# Substitutions in a nanobody directed at an archaeal ACT domain protein

The target is an ACT domain-containing protein from a Micrarchaeota archaeon, and the sequence used may represent one domain of it.

Target sequence: MDKVRKEKELVVVSENKVGVLHEISYRLSKAGINIDSIFAYVSDWEAVFRLVTTDHDTARRELIKIPYIKSIDSKEIVVIRMEDKPGSLANLMERLRRLNVDIETTYIIYRDGKYTDVALQPSEISADALLNLLKNNLK

Starting nanobody (VHH) sequence: DVQLVESGGGLVQPGGSLRLSCAASESIPSGILMAWYRQGPGEQRELVAVILDEGAIDYADSVKGRFTISRDNAKNMVYLLMSNLRPEDTAVYYCNRLGAQPWGQGTQVTVSS

This is the structural model for those sequences.
């Protein structure tokens, strides 16, 4: 049984320096906020963190307190729950290809042996449009 | 580069109010953190307030409850409404992106009777 939903992702850009991830995680921990998923990389001499948390709005308020953070954006993403078995992701990507949907970012948020939750950020269409396409074209 | 010009400072009596303005030469993306800082005579520059948007604002303890930061992205403006001013609020006030350089000329706020 596949479920498709919208989630909010924080996209945090900071100076690329040692200890940024520790500071982010520490402040969220002090605020009682779990990080459900994190994807971090360096781009153009900056550190970029993509976070899905248990309390998006409180996370935003806590992270502005870190002086070397340059920007925080909230992005809507689509999360799809699939059976956690070989070929599930390939089948999803084939359906997206047939629908001519380009995905900018994807990552796994959750797996429990039965299901896997995959985050999708489309490059051209809105998260609402992707949500509707997936609801109409997935079984 | 975005140029930032501070204005609205002046001489005011204790308990008075002032509204500082920060005009940006071009649009500031909504995700960029904007801040007001101040520097008193012989002191280090200190952070006064930070804004991402209406739902994410932080203040220094010394000004909490008296100062209000806001931003108007359509007008490329950041504001600092200062109320119940005290002599210790006397400083040059600067607007910038959080953690960024260089600094503008700032705007002088002087609180005295």
């Amino acid at each position: 049984m596949d479920k498709v939903r919208k989630e909010k992702e924080l996209v945090v850009v900071s100076e690329n320096k040692v200890g940024v991830l520790h500071e982010i995680s520490y402040r969220l921990s002090k605020a009682g906020i779990n990080i459900d998923s994190i994807f971090a990389y360096v781009s153009d001499w900056e550190a970029v963190f993509r976070l899905v948390t248990t309390d998006h709005d409180t996370a935003r308020r806590e992270l502005i307190k870190i002086p070397y953070i340059k920007s925080i954006d909230s992005k809507e993403i689509v999360v799809i729950r699939m059976e956690d078995k070989p070929g599930s992701l390939a089948n999803l990507m084939e359906r997206l290809r047939r629908l001519n949907v380009d995905i900018e970012t994807t990552y796994i948020i959750y797996r429990d042996g039965k299901y896997t939750d995959v985050a999708l950020q489309p490059s051209e269409i809105s998260a609402d449009a992707l949500l509707n396409l997936l609801k109409n074209n997935l079984k | 580069d975005v140029q930032l010009v501070e204005s609205g400072g002046g001489l005011v009596q204790p308990g008075g109010s002032l509204r500082l303005s920060c005009a940006a030469s071009e649009s500031i993306p909504s995700g960029i953190l904007m801040a007001w800082y101040r520097q008193g005579p012989g002191e280090q520059r200190e952070l006064v307030a930070v804004i991402l948007d209406e739902g994410a604002i932080d203040y220094a303890d010394s000004v909490k409850g008296r100062f209000t930061i806001s931003r108007d992205n359509a007008k490329n403006m950041v504001y600092l409404l200062m109320s119940n001013l005290r002599p210790e609020d006397t400083a040059v006030y600067y607007c910038n992106r959080l953690g960024a350089q260089p600094w503008g000329q700032g705007t002088q706020v002087t609180v005295s009777s």

Numbering is sequential along each chain and follows no antibody scheme. The target site comprises helical residues Arg60, Arg61, Ile64 and Lys65, loop residues Ile66, Pro67 and Ile69, and a strand from Lys70 to Asp73. All structures and outcomes here are computational predictions, and real binding may differ.

In the starting nanobody, the first lead, CDR1 residues Gly31 and Leu33 form backbone hydrogen bonds with target Ile72 and Lys70, respectively. Binder Leu33, Leu52, Ala56 and Asp58 gather around target Ile64, while Asp53 in CDR2 pairs with target Arg60 and Leu98 in CDR3 rests on target Pro67.

## Leu52Lys, Asp53Glu and Leu98Gln

The sequence containing Leu52Lys, Asp53Glu and Leu98Gln is predicted to bind far more loosely than the starting design. No reliable complex emerges. Placing a charge where Leu52 meets target Ile64 and Ile72 is a plausible cause, though the substitutions cannot be separated.

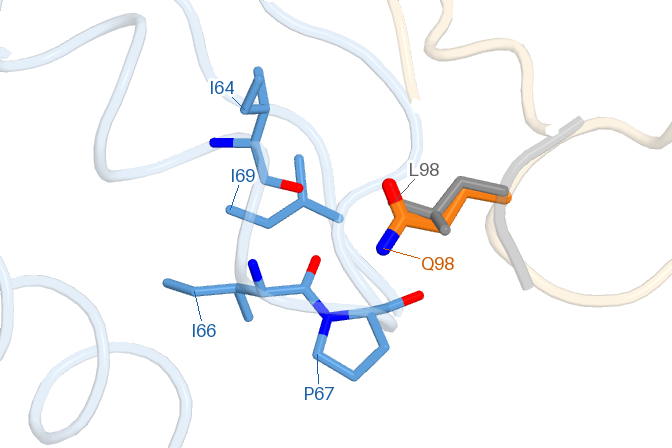
Leu98Gln overlaid on the earlier pose, with the old side chain gray, the new one orange and target Ile64, Ile66, Pro67 and Ile69 blue. The close-ups each come from a single predicted structure, whose polar contacts are dashed; the text follows the consensus of the predictions, so the two can differ.

## Leu98Ala

For the Leu98Ala variant, predicted affinity improves, making it the current lead. Alanine gives up the packing on target Pro67 and only grazes Ile69 and Lys70, but binder Leu33 gains packing against target Lys70. Removing leucine may let CDR1 settle against the strand.

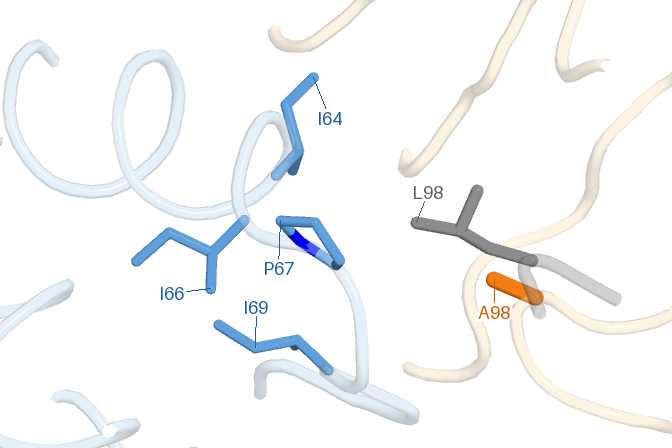
Leu98Ala beside target Ile64, Ile66, Pro67 and Ile69.

## Leu33Phe

Given Leu33Phe, modelled binding drops sharply. Leucine fits against target Ile64, Ile69 and Lys70, whereas the variant cannot be placed with confidence. The space probably does not accommodate a rigid aromatic ring.

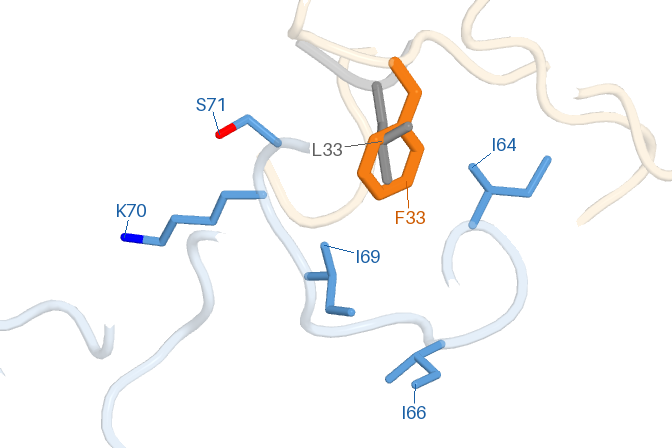
Leu33Phe beside target Ile64, Ile69 and Lys70.

## Leu33Trp, Val50Phe and Gly99His

The sequence containing Leu33Trp, Val50Phe and Gly99His is expected to bind much more loosely, with no dependable binding mode. In the lead, Val50 (CDR2) and Gly99 (CDR3) only brush target Ile64 and Glu15, respectively. Crowding at position 33 would echo the phenylalanine result, although all three residues grow.

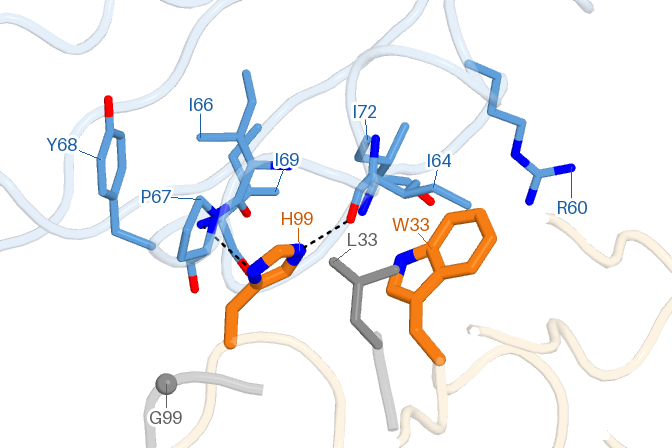
Leu33Trp and Gly99His with target residues including Ile64, Pro67 and Ile69.

## Gly31Phe

For the Gly31Phe variant, computed affinity holds steady, and the lead keeps glycine. The backbone bond to target Ile72 persists, and the ring adds packing on Asp73, a charged partner that probably offers a hydrophobic group little reward.

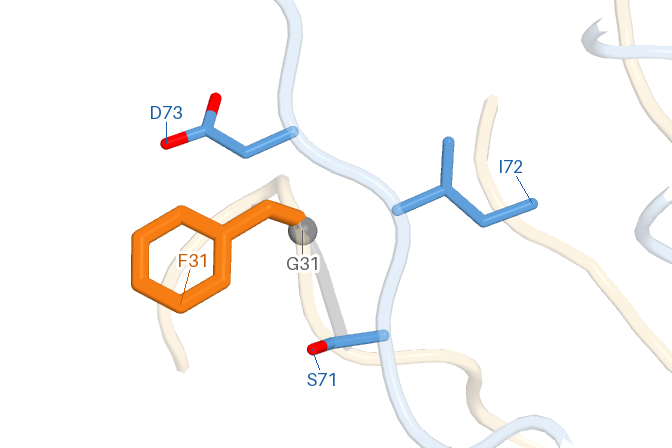
Gly31Phe beside target Ser71, Ile72 and Asp73.

## Gly31Ile, Asp53Arg and Ile57Val

With Gly31Ile, Asp53Arg and Ile57Val, predicted binding drops steeply and the complex becomes uncertain. Arginine replaces the acidic partner of target Arg60, so repulsion is a reasonable inference. Effects from position 31 on the strand, or from Ile57, which skims target Ile64, remain possible.

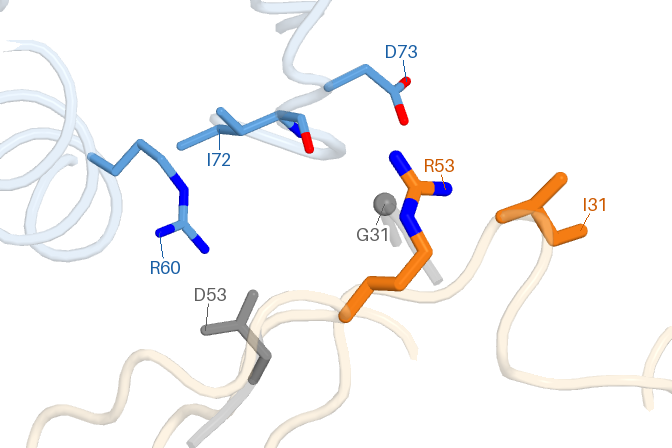
Gly31Ile and Asp53Arg overlaid on the earlier pose, near target Arg60, Ile72 and Asp73.

## Leu33Met

The sequence containing Leu33Met is predicted to bind more loosely. Methionine still reaches target Ile64 and Ile69 but loses both the packing and the backbone bond with Lys70. Hydrophobicity alone seems insufficient here, and leucine's branched shape may help align the two backbones.

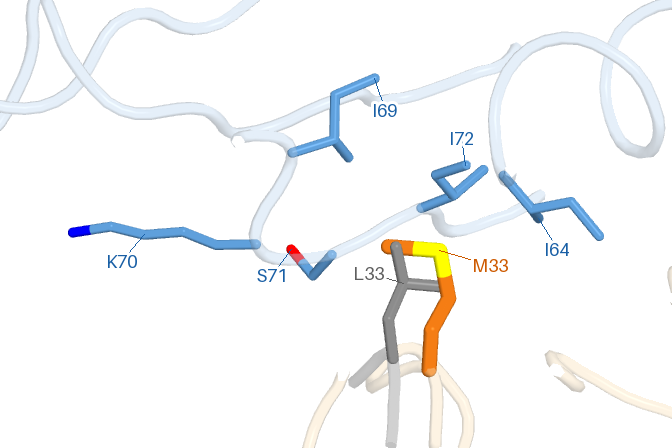
Leu33Met beside target Ile64, Ile69 and Lys70.

## Asp53Trp and Gly55Lys

For the variant with Asp53Trp and Gly55Lys, modelled affinity declines greatly, leaving no trustworthy pose. Tryptophan cannot keep the salt bridge to target Arg60, and lysine brings positive charge near Arg61. Either change could suit this basic helix poorly.

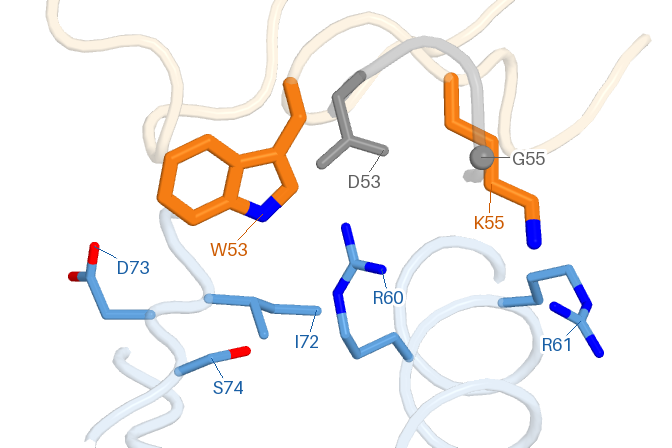
Asp53Trp and Gly55Lys overlaid on the earlier pose, near target Arg60, Arg61 and Ile72.

## Gly55Glu and Gly99Val

Given Gly55Glu and Gly99Val, predicted binding rises, and both enter the current lead. Glu55 remains marginal to target Arg61, and Val99 has no persistent partner. The gains appear elsewhere: binder Val50 packs against target Ile64, and binder Arg97 hydrogen-bonds to the backbone of target Ile64 and Ile66. The benefit therefore seems indirect and cannot be assigned to either substitution.

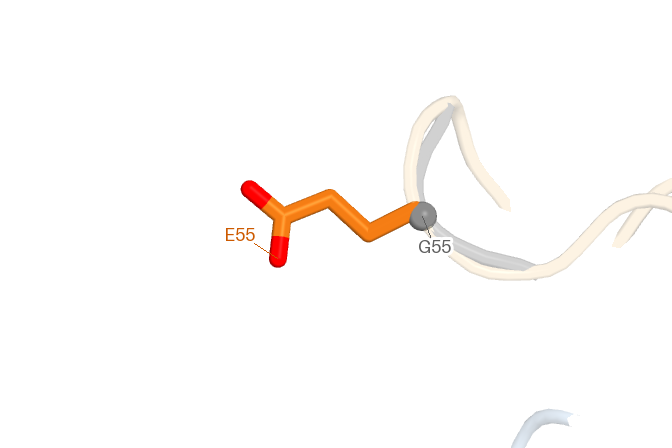
Gly55Glu, with no target residue close enough to be drawn.

## Ala56Ser

The sequence containing Ala56Ser is expected to bind more loosely. In CDR2, alanine lies against target Arg61 and Ile64, and serine retains only Ile64. The recent Val50 packing and Arg97 hydrogen bonds also disappear, although binder Val99 now meets target Glu15 and Lys70. A hydroxyl may fit this close packing badly and shift the nanobody.

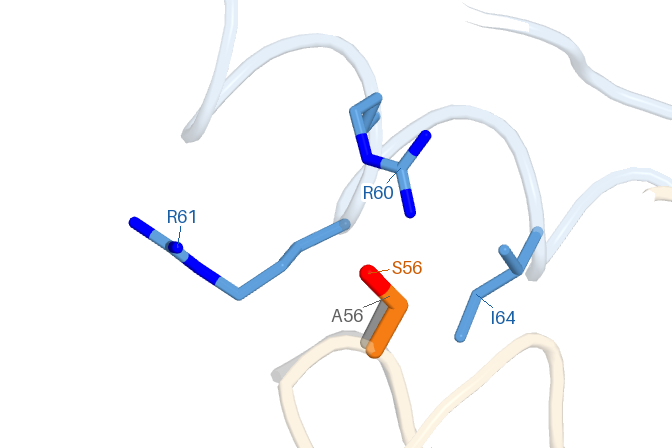
Ala56Ser beside target Arg60, Arg61 and Ile64.

## Gly31Ser, Ala98Arg and Val99Gly

For the variant with Gly31Ser, Ala98Arg and Val99Gly, computed affinity improves, and it becomes the current lead. Where Ala98 had come to rest on target Lys70, Arg98 also covers Pro67 and takes over the backbone bonds to Ile64 and Ile66 from binder Arg97. Its long chain and hydrogen-bond donors suit such a loop. Ser31 keeps the bond to target Ile72 and adds packing on Asp73, while Gly99 only grazes Lys70. Their individual contributions are unresolved.

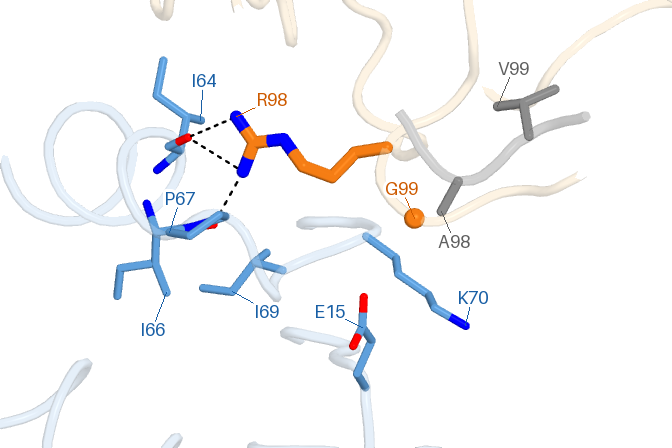
Ala98Arg and Val99Gly with target Glu15, Ile64, Ile66, Pro67 and Lys70.

## Glu55Gly

Given Glu55Gly, modelled binding stays level, and the lead retains glutamate. Glu55 makes only glancing contact with target Arg60 and Arg61, as glycine does with Arg61, so its charge apparently contributes little in this background.

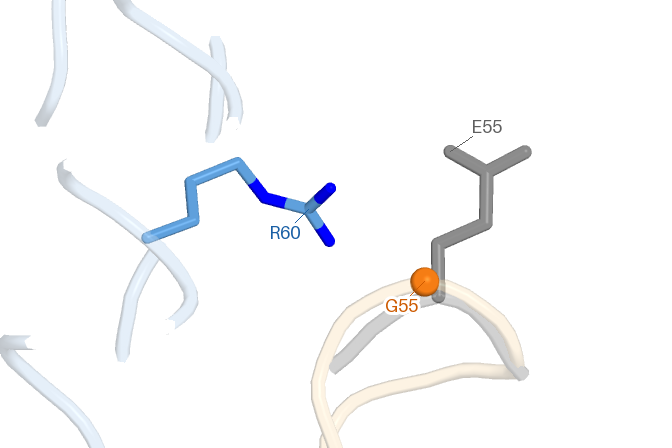
Glu55Gly near target Arg60.

## Arg98Tyr

The sequence containing Arg98Tyr is predicted to bind more loosely. Tyrosine lies against target Ile66 and Pro67 but loses the backbone hydrogen bonds and the Lys70 contact. This single substitution suggests that arginine supplies polar interactions that bulk cannot replace.

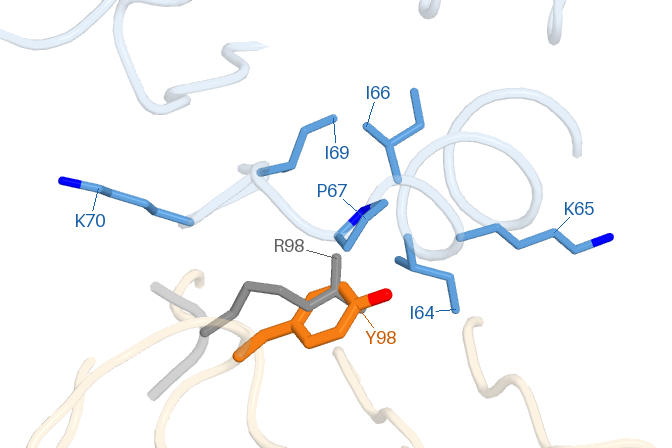
Arg98Tyr beside target Ile64, Ile66, Pro67 and Lys70.

## Ile32Arg

For the Ile32Arg variant, expected affinity holds steady, and the substitution is not kept. In CDR1, isoleucine only skims target Lys70 and Ser71, whereas arginine packs against Lys70 and bonds to its backbone. The cost of approaching another positive charge may offset these gains.

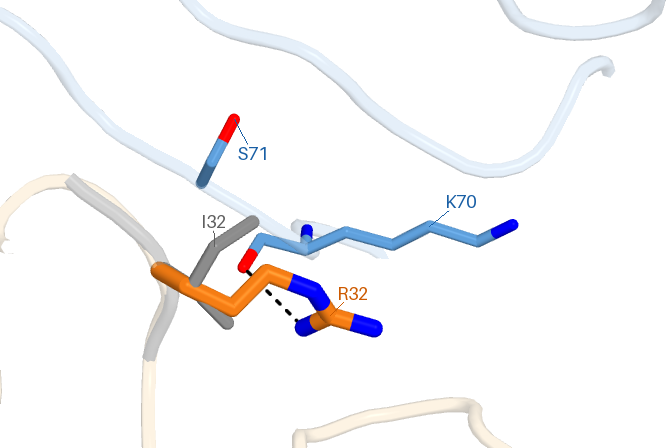
Ile32Arg beside target Lys70 and Ser71.

## Ser31Asn, Leu33Gln and Glu55Gln

With Ser31Asn, Leu33Gln and Glu55Gln, predicted binding drops sharply. Contacts at positions 31 and 55 are unchanged. Gln33 still meets target Ile64 and bonds to the Ile69 backbone, but loses the packing on Ile69 and Lys70 and the Lys70 backbone bond. A polar amide at position 33 is thus the likeliest cause, though it is not isolated.

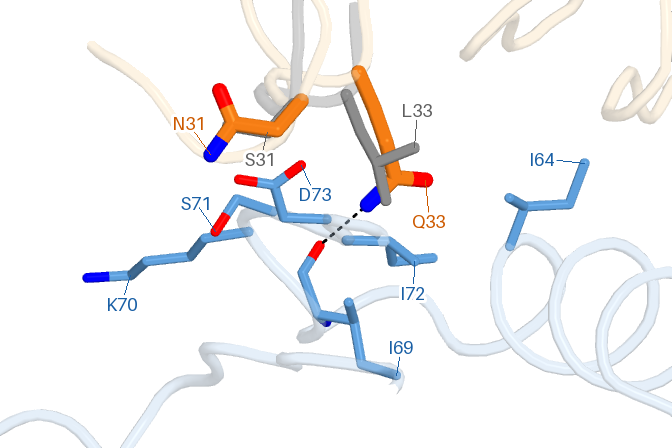
Leu33Gln and Ser31Asn beside target Ile64 and Ile69 through Asp73.

## Leu52His and Asp53Glu

The sequence containing Leu52His and Asp53Glu is modelled as binding more loosely. His52 keeps leucine's packing partners and adds hydrogen bonds to target Arg60 and the Ile72 backbone. Glu53 preserves the Arg60 salt bridge and binder Glu55 joins it, but Ala56 loses its packing on target Ile64. The added bonds may not repay placing a polar ring against isoleucines, or the longer acid may displace CDR2.

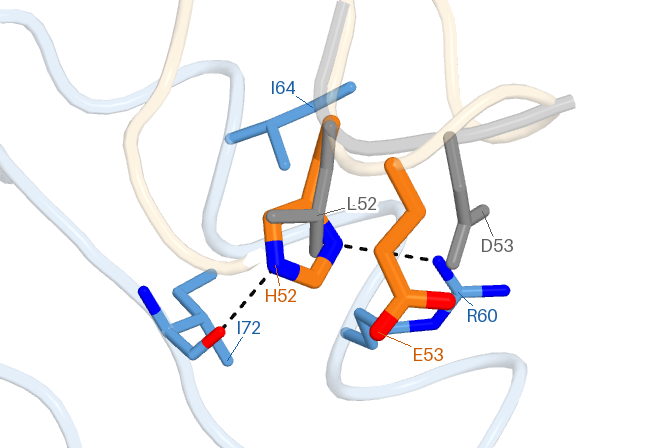
Leu52His and Asp53Glu beside target Arg60, Ile64 and Ile72.

## Leu33Phe, Leu52Trp and Asp53Ser

For the variant with Leu33Phe, Leu52Trp and Asp53Ser, computed affinity declines severely, and no convincing complex forms. Both leucines around target Ile64 become aromatic, and target Arg60 loses its acidic partner. Leu33Phe was damaging alone in an earlier lead and may suffice here.

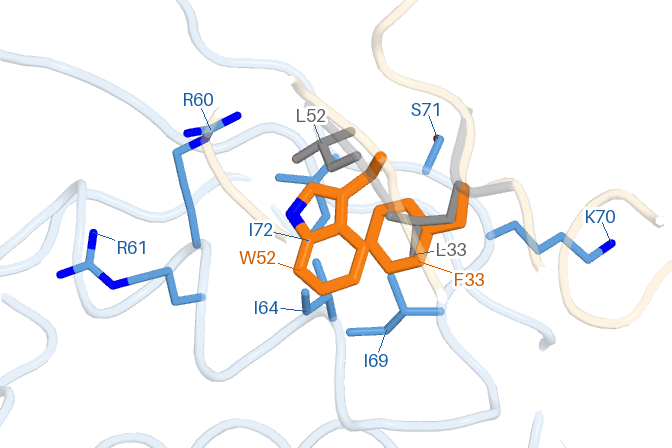
Leu33Phe and Leu52Trp overlaid on the earlier pose, near target Arg60, Ile64, Ile69 and Ile72.

## Glu55Asp

Given Glu55Asp, predicted binding stays level, and the lead is unchanged. Both acids remain at the fringe of target Arg60 and Arg61, where side-chain length seems unimportant.

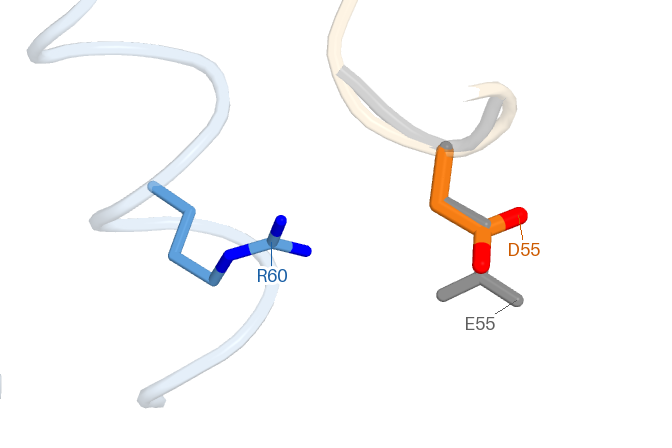
Glu55Asp near target Arg60.

## The resulting design and the preferences of the site

Best design overall: DVQLVESGGGLVQPGGSLRLSCAASESIPSSILMAWYRQGPGEQRELVAVILDEEAIDYADSVKGRFTISRDNAKNMVYLLMSNLRPEDTAVYYCNRRGAQPWGQGTQVTVSS

This nanobody differs from the start by Gly31Ser, Gly55Glu and Leu98Arg. It is predicted to bind far better, through a confidently modelled interface.

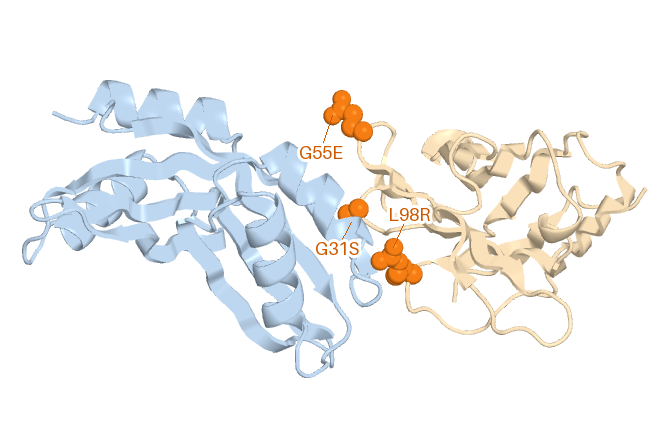
The final complex, with the target pale blue, the binder pale orange and side chains that differ from the start as orange spheres.

The predictions favor a binder that surrounds target Ile64 with modestly sized aliphatic side chains. Leu33 is the best supported, with Ala56 and, less directly, Leu52 alongside it, while Asp58 adds packing but was never varied. Around this core, the backbones of binder positions 31 and 33 pair with the target strand, Asp53 meets target Arg60, and Arg98 bonds to the backbone of target Ile64 and Ile66.

Binder positions 31, 32 and 55 tolerate the single substitutions examined. The predictions disfavor aromatic residues or methionine at 33, serine at 56 and tyrosine in place of Arg98. Combined substitutions also caution against polar residues at 33 or 52 and against removing the acid at 53. Extra contacts alone do not ensure better predicted binding, particularly when the packing around target Ile64 is disturbed.